Editing a nanobody against a histidine phosphatase family protein

The target is a histidine phosphatase family protein from Kouleothrix sp.

Target sequence: MTDRLILIRHSQSRPAPGLAPSHYPLTELGRRRCRALAARLAAYAPDLIVASDERKTRETAALTAAHMGLPHVVAPDLHEHRREQVGWLAQEQFDASVQAGFAQPDARVFGEETFNQARDRFAGGVRAALAQHAGHRIAIVTHGTVLALFIAQHAGVAAMPFWHSLGMPAIVVVALPGYRLLEVVEQVRE

Starting nanobody, numbered sequentially along the chain: QVQLQESGGGLVQTGGSLRLSCKASGRTLFVLSMAWSRQAPGKQREFVASILLYQGDTYYSGSVKGRFTVSRDNAKETVYLQMNDLKPEDSAVYYCAAAKKVNESSDLSRFDYWGRGTQVTVSS

All structures and binding changes here are computed predictions, not measurements.

Trial 1 is V102F, in the binder's CDR3. If this edit is made, the binder is predicted to bind worse. V102 rests against target L182, and their backbones share a hydrogen bond. With phenylalanine there, no reliable complex emerges. The ring may be too bulky for a place where the chains run so close. The starting design remains the current lead.

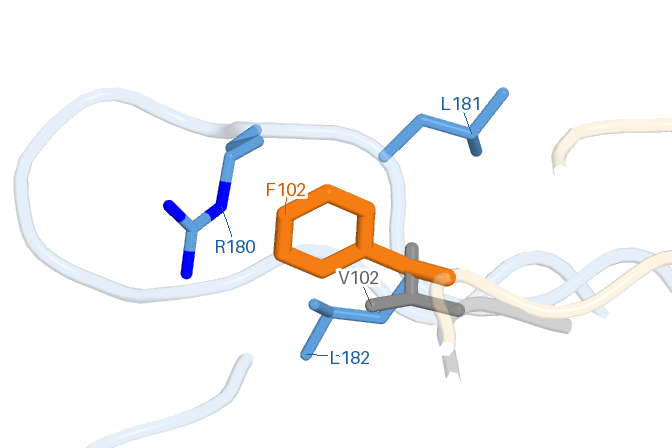
V102F near target R180, L181 and L182, with the old side chain gray, the new one orange and target residues blue. Each close-up shows one of several predicted models, with close polar atoms joined by dashes; only those that persist from model to model count as bonds in the text.

Trial 2 combines Y54S and Q55G in CDR2 with E104R in CDR3. With these applied, predicted binding is reduced. In the current lead, Y54 lies against target G156 and V157, Q55 touches target R180, and E104 forms a salt bridge with that arginine. The variant's placement is uncertain. Stripping down two side chains and facing R180 with a like charge could each do harm, and all three edits are dropped.

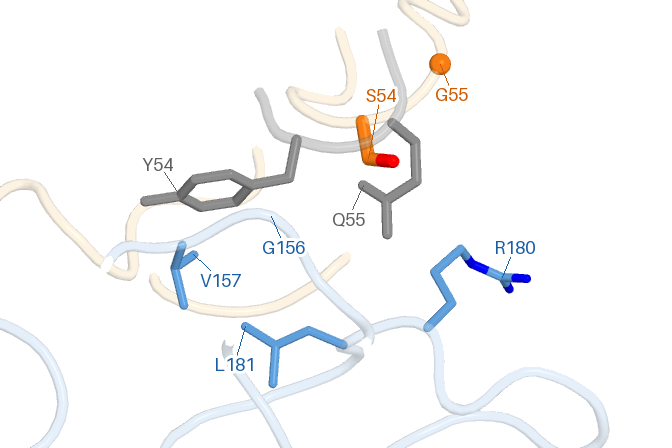
Y54S and Q55G beside target G156, V157 and R180.

Trial 3 is L32H, in CDR1. With it in place, the binder is expected to bind worse. L32 sits against the target strand at L181, L182 and E183, whereas the histidine variant finds no clear binding position. A polar ring probably suits this partly greasy patch less well, and leucine stays.

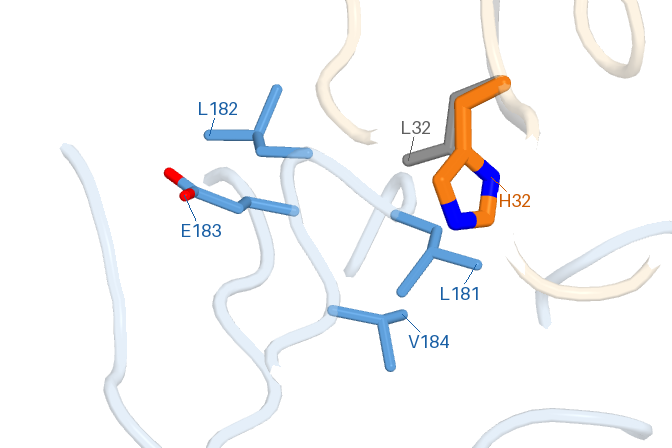
L32H, laid onto the earlier design's pose, along target L181 to V184.

Trial 4 is Q55E. If this edit is made, the binder is predicted to bind better. Glutamate keeps glutamine's contact with target R180 and adds a salt bridge, likely helping because it supplies an opposite charge at the same reach. Elsewhere, binder R27 gains a hydrogen bond to the backbone of target S165, and binder L32 loses touch with target E183. This variant becomes the current lead.

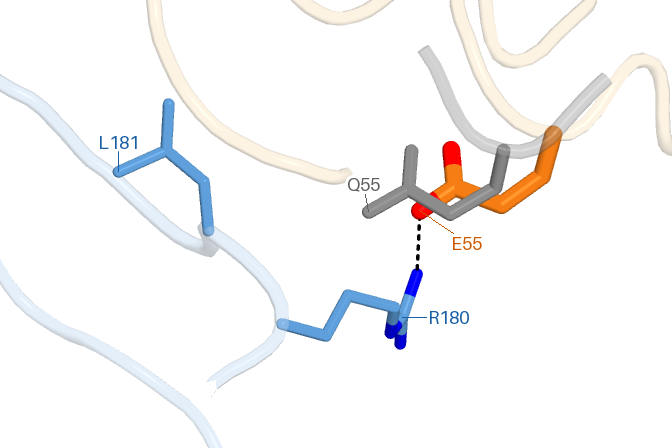
Q55E beside target R180 and L181.

Trial 5 combines F30A, L32M and L52N. With these applied, predicted binding is sharply reduced. Binder F30, in CDR1, spans target F162 and S165 on a helix and reaches V184 and E186. Binder L32 lies on the target strand, while L52 in CDR2 has no lasting contact. The variant cannot be placed reliably. Losing the ring is a plausible cause, though the other edits may share the blame. None is kept.

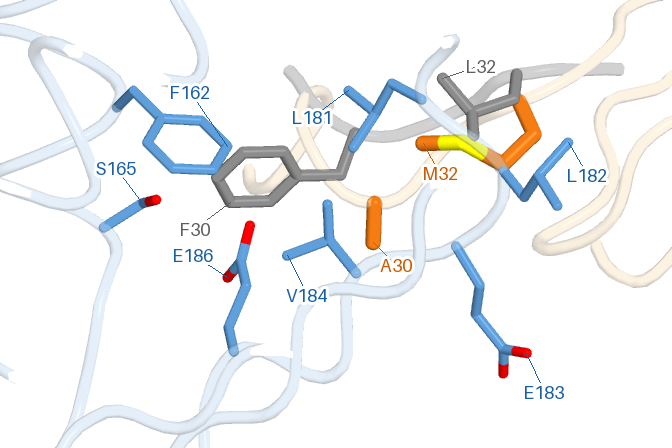
F30A and L32M with target F162, S165, L181 to V184 and E186.

Trial 6 is D57N, in CDR2. With it in place, the binder is expected to bind better. Neither residue touches the target consistently, so contacts do not explain the gain from removing this negative charge. N57 joins the current lead.

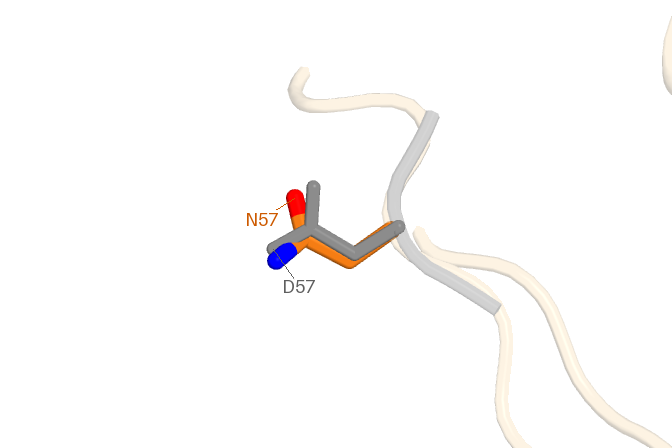
D57N, with no target residue close enough to draw.

Trial 7 is F30L. If this edit is made, the binder is predicted to bind far worse. Leucine still meets target F162, V184 and E186 but no longer reaches S165. It may cover this surface less fully than the flat ring while offering no polar interaction in return. The current lead keeps F30.

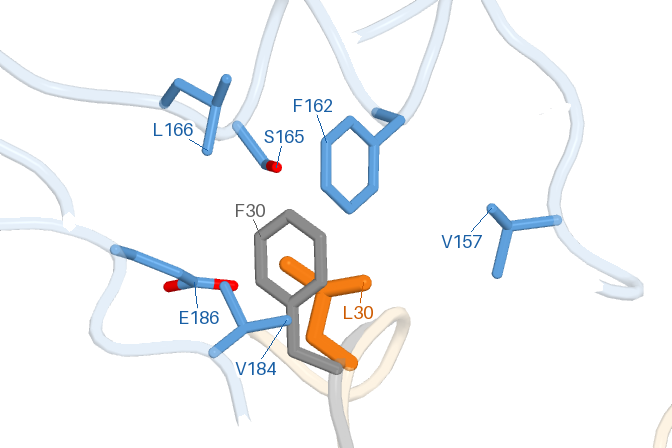
F30L among target F162, S165, V184 and E186.

Trial 8 is F30Y. With it applied, predicted binding is greatly reduced. Tyrosine adds only a hydroxyl to the ring lying between target F162 and E186, yet the complex is no longer well defined. Perhaps a hydroxyl at the ring's far end finds neither room nor a partner. The edit is discarded.

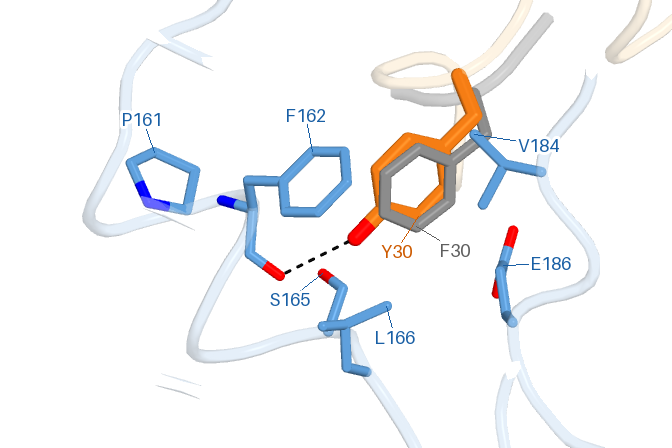
F30Y near target F162, S165, L166, V184 and E186.

Trial 9 pairs F30I with L32Y. With both in place, the binder is expected to bind far worse. A branched chain replaces the ring facing target F162, and a large ring replaces the leucine on target L181 and L182. No dependable arrangement results. Either change of shape could spoil the fit, and the current lead stands.

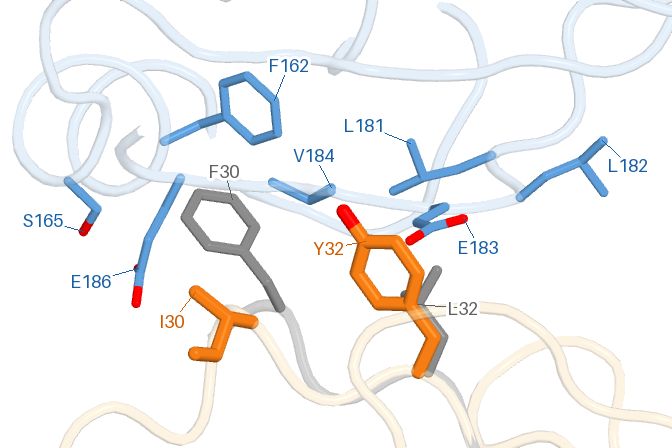
F30I and L32Y, laid onto the earlier design's pose, with target F162, L181 to V184 and E186.

Trial 10 pairs L29V in CDR1 with K100R in CDR3. If these edits are made, the binder is predicted to bind far worse. V29 keeps leucine's contact with target P161 and adds F162, while binder F30 picks up target L166. R100 preserves lysine's salt bridge to target E186 but loses its backbone hydrogen bond with target V184. That loss may outweigh the extra packing, although neither edit is tested alone. Both are dropped.

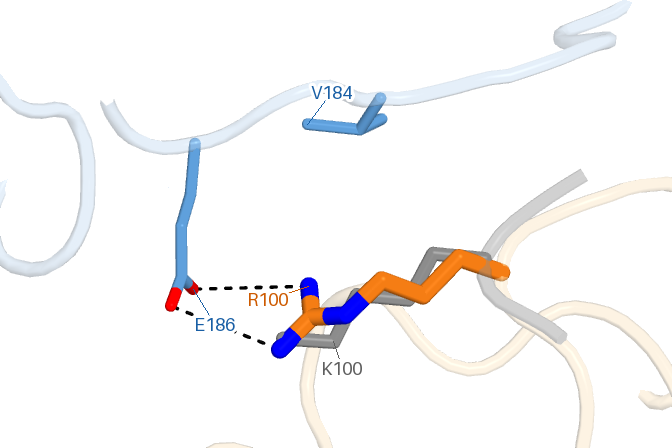
K100R beside target V184 and E186.

Trial 11 is L32V. With it applied, predicted binding falls steeply. Leucine reaches target L181 and L182, but the valine variant has no settled position on the target. Since valine is also hydrophobic, leucine's length and shape seem to matter here. The current lead retains L32.

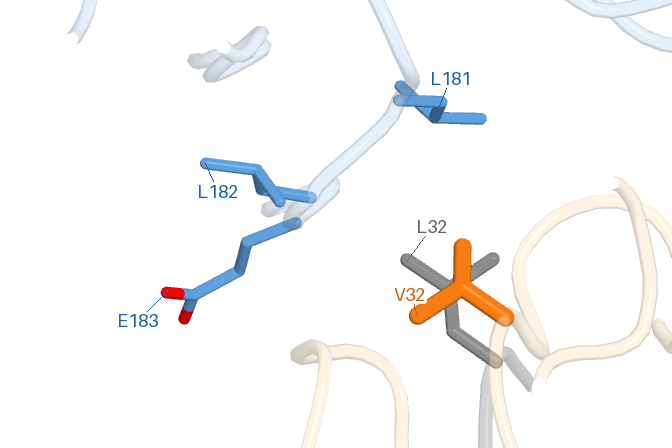
L32V beside target L181, L182 and E183.

Trial 12 pairs F30T with F111Y in CDR3. With both in place, the binder is expected to bind better. T30 gives up target S165, keeps F162, V184 and E186, and forms a hydrogen bond to E186. Binder L29 also gains contact with target F162, while position 111 has no regular target partner before or after. Leucine at position 30 touches the same residues as threonine, so the hydrogen bond may be what makes a smaller side chain workable. A contribution from F111Y cannot be excluded, and both edits enter the current lead.

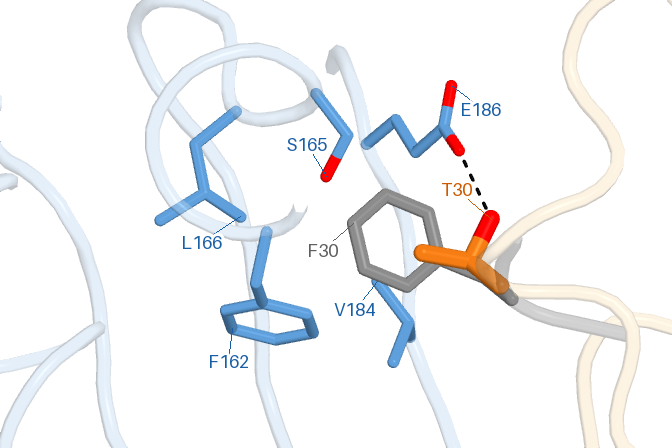
F30T among target F162, S165, V184 and E186.

Trial 13 pairs E55D with K100V. If these edits are made, the binder is predicted to bind far worse. In the current lead, E55 pairs with target R180, and K100 pairs with target E186 while its backbone bonds to target V184. The new contacts are uncertain. Valine cannot form a salt bridge and aspartate may fall short of R180, so either edit could be responsible. Neither is retained.

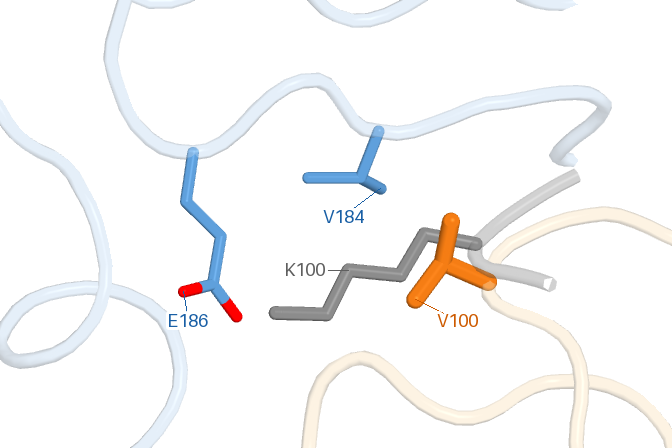
K100V beside target V184 and E186.

Trial 14 combines R27K, L32Q and L52I. With these applied, predicted binding is much reduced. R27, in CDR1, links the backbone of target S165 with the charge of target E186. L32 covers target L181 to E183, and L52 only grazes target R180. The variant yields no trustworthy complex. Lysine may not manage both of arginine's interactions, and glutamine may be too polar for the strand, but the effects cannot be separated. The current lead is unchanged.

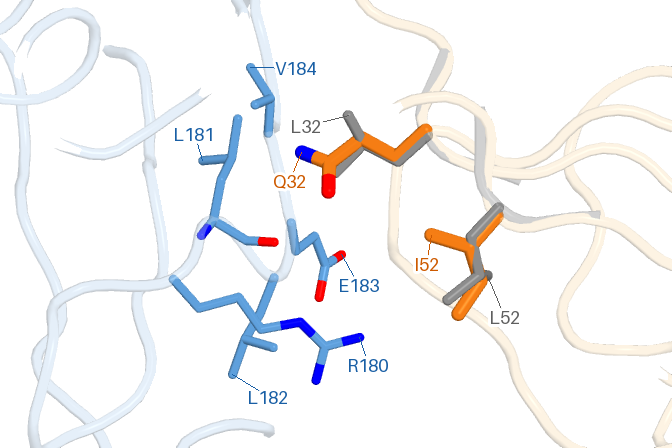
L32Q and L52I, laid onto the earlier design's pose, along target R180 to V184.

Trial 15 pairs L29A with S106G in CDR3. With both in place, the binder is expected to bind better. Alanine stays against target P161 but lets go of F162, and binder R27 gains a hydrogen bond to the backbone of target H164. Position 106 makes no persistent contact in either form. A smaller residue at 29 might let CDR1 settle against the helix, though glycine could also help indirectly. Both edits carry forward.

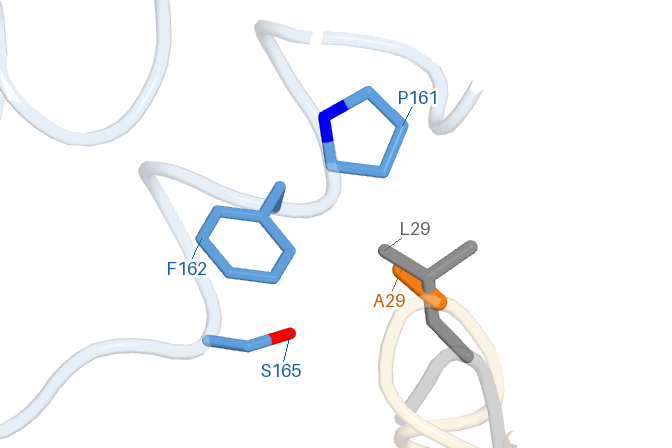
L29A beside target P161, F162 and S165.

Trial 16 combines S33T, L53I and N103D, one in each CDR. If these edits are made, the binder is predicted to bind better. None of these positions holds a stable target contact before or after, but binder K101 gains a salt bridge with target E183. The edits may adjust the loops to favor that pairing, with no way to credit any one of them. All three are kept.

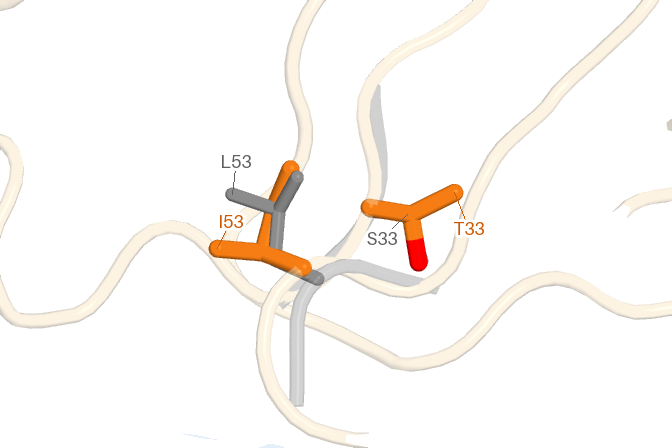
S33T and L53I, with no target residue close enough to draw.

The design from trial 16 is the best overall and is predicted to bind far better than the start, with a confidently modelled interface. It carries L29A, F30T, S33T, L53I, Q55E, D57N, N103D, S106G and F111Y.

Final sequence: QVQLQESGGGLVQTGGSLRLSCKASGRTATVLTMAWSRQAPGKQREFVASILIYEGNTYYSGSVKGRFTVSRDNAKETVYLQMNDLKPEDSAVYYCAAAKKVDESGDLSRYDYWGRGTQVTVSS

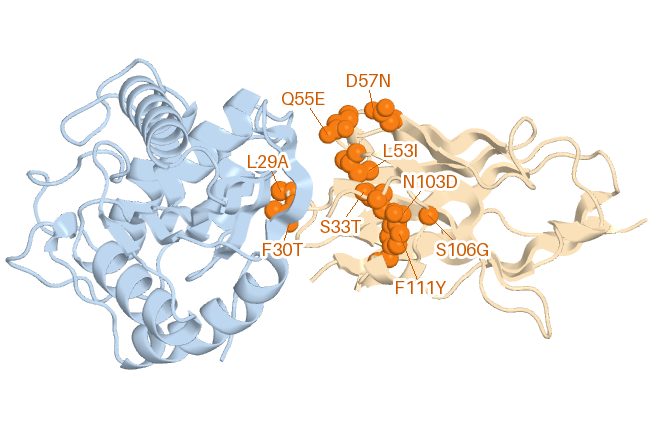
The whole final complex, with the target pale blue, the binder pale orange and side chains that differ from the start as orange spheres.

The predictions favor a binder that follows the target from R180 to E186, matching both its backbone and its charges. Binder K100 and V102 make backbone hydrogen bonds with target V184 and L182. Glutamates at binder 55 and 104 meet target R180, K101 meets target E183, and R27 and K100 meet target E186. Leucine at binder 32 packs along this strand, while binder Y54 covers the target loop at G156 and V157.

Beside the target helix, the favored design has a small alanine at binder 29 and a threonine at 30 that both packs and hydrogen bonds, though each arrives with a second edit. Away from direct contact, neutral asparagine is preferred to aspartate at binder 57.

On the binder, the predictions argue against leucine or tyrosine at 30, histidine or valine at 32, and phenylalanine at 102. Every variant that replaces R27, Y54, K100 or E104, or shortens residue 55, also has weaker predicted binding, although that evidence comes only from combined edits.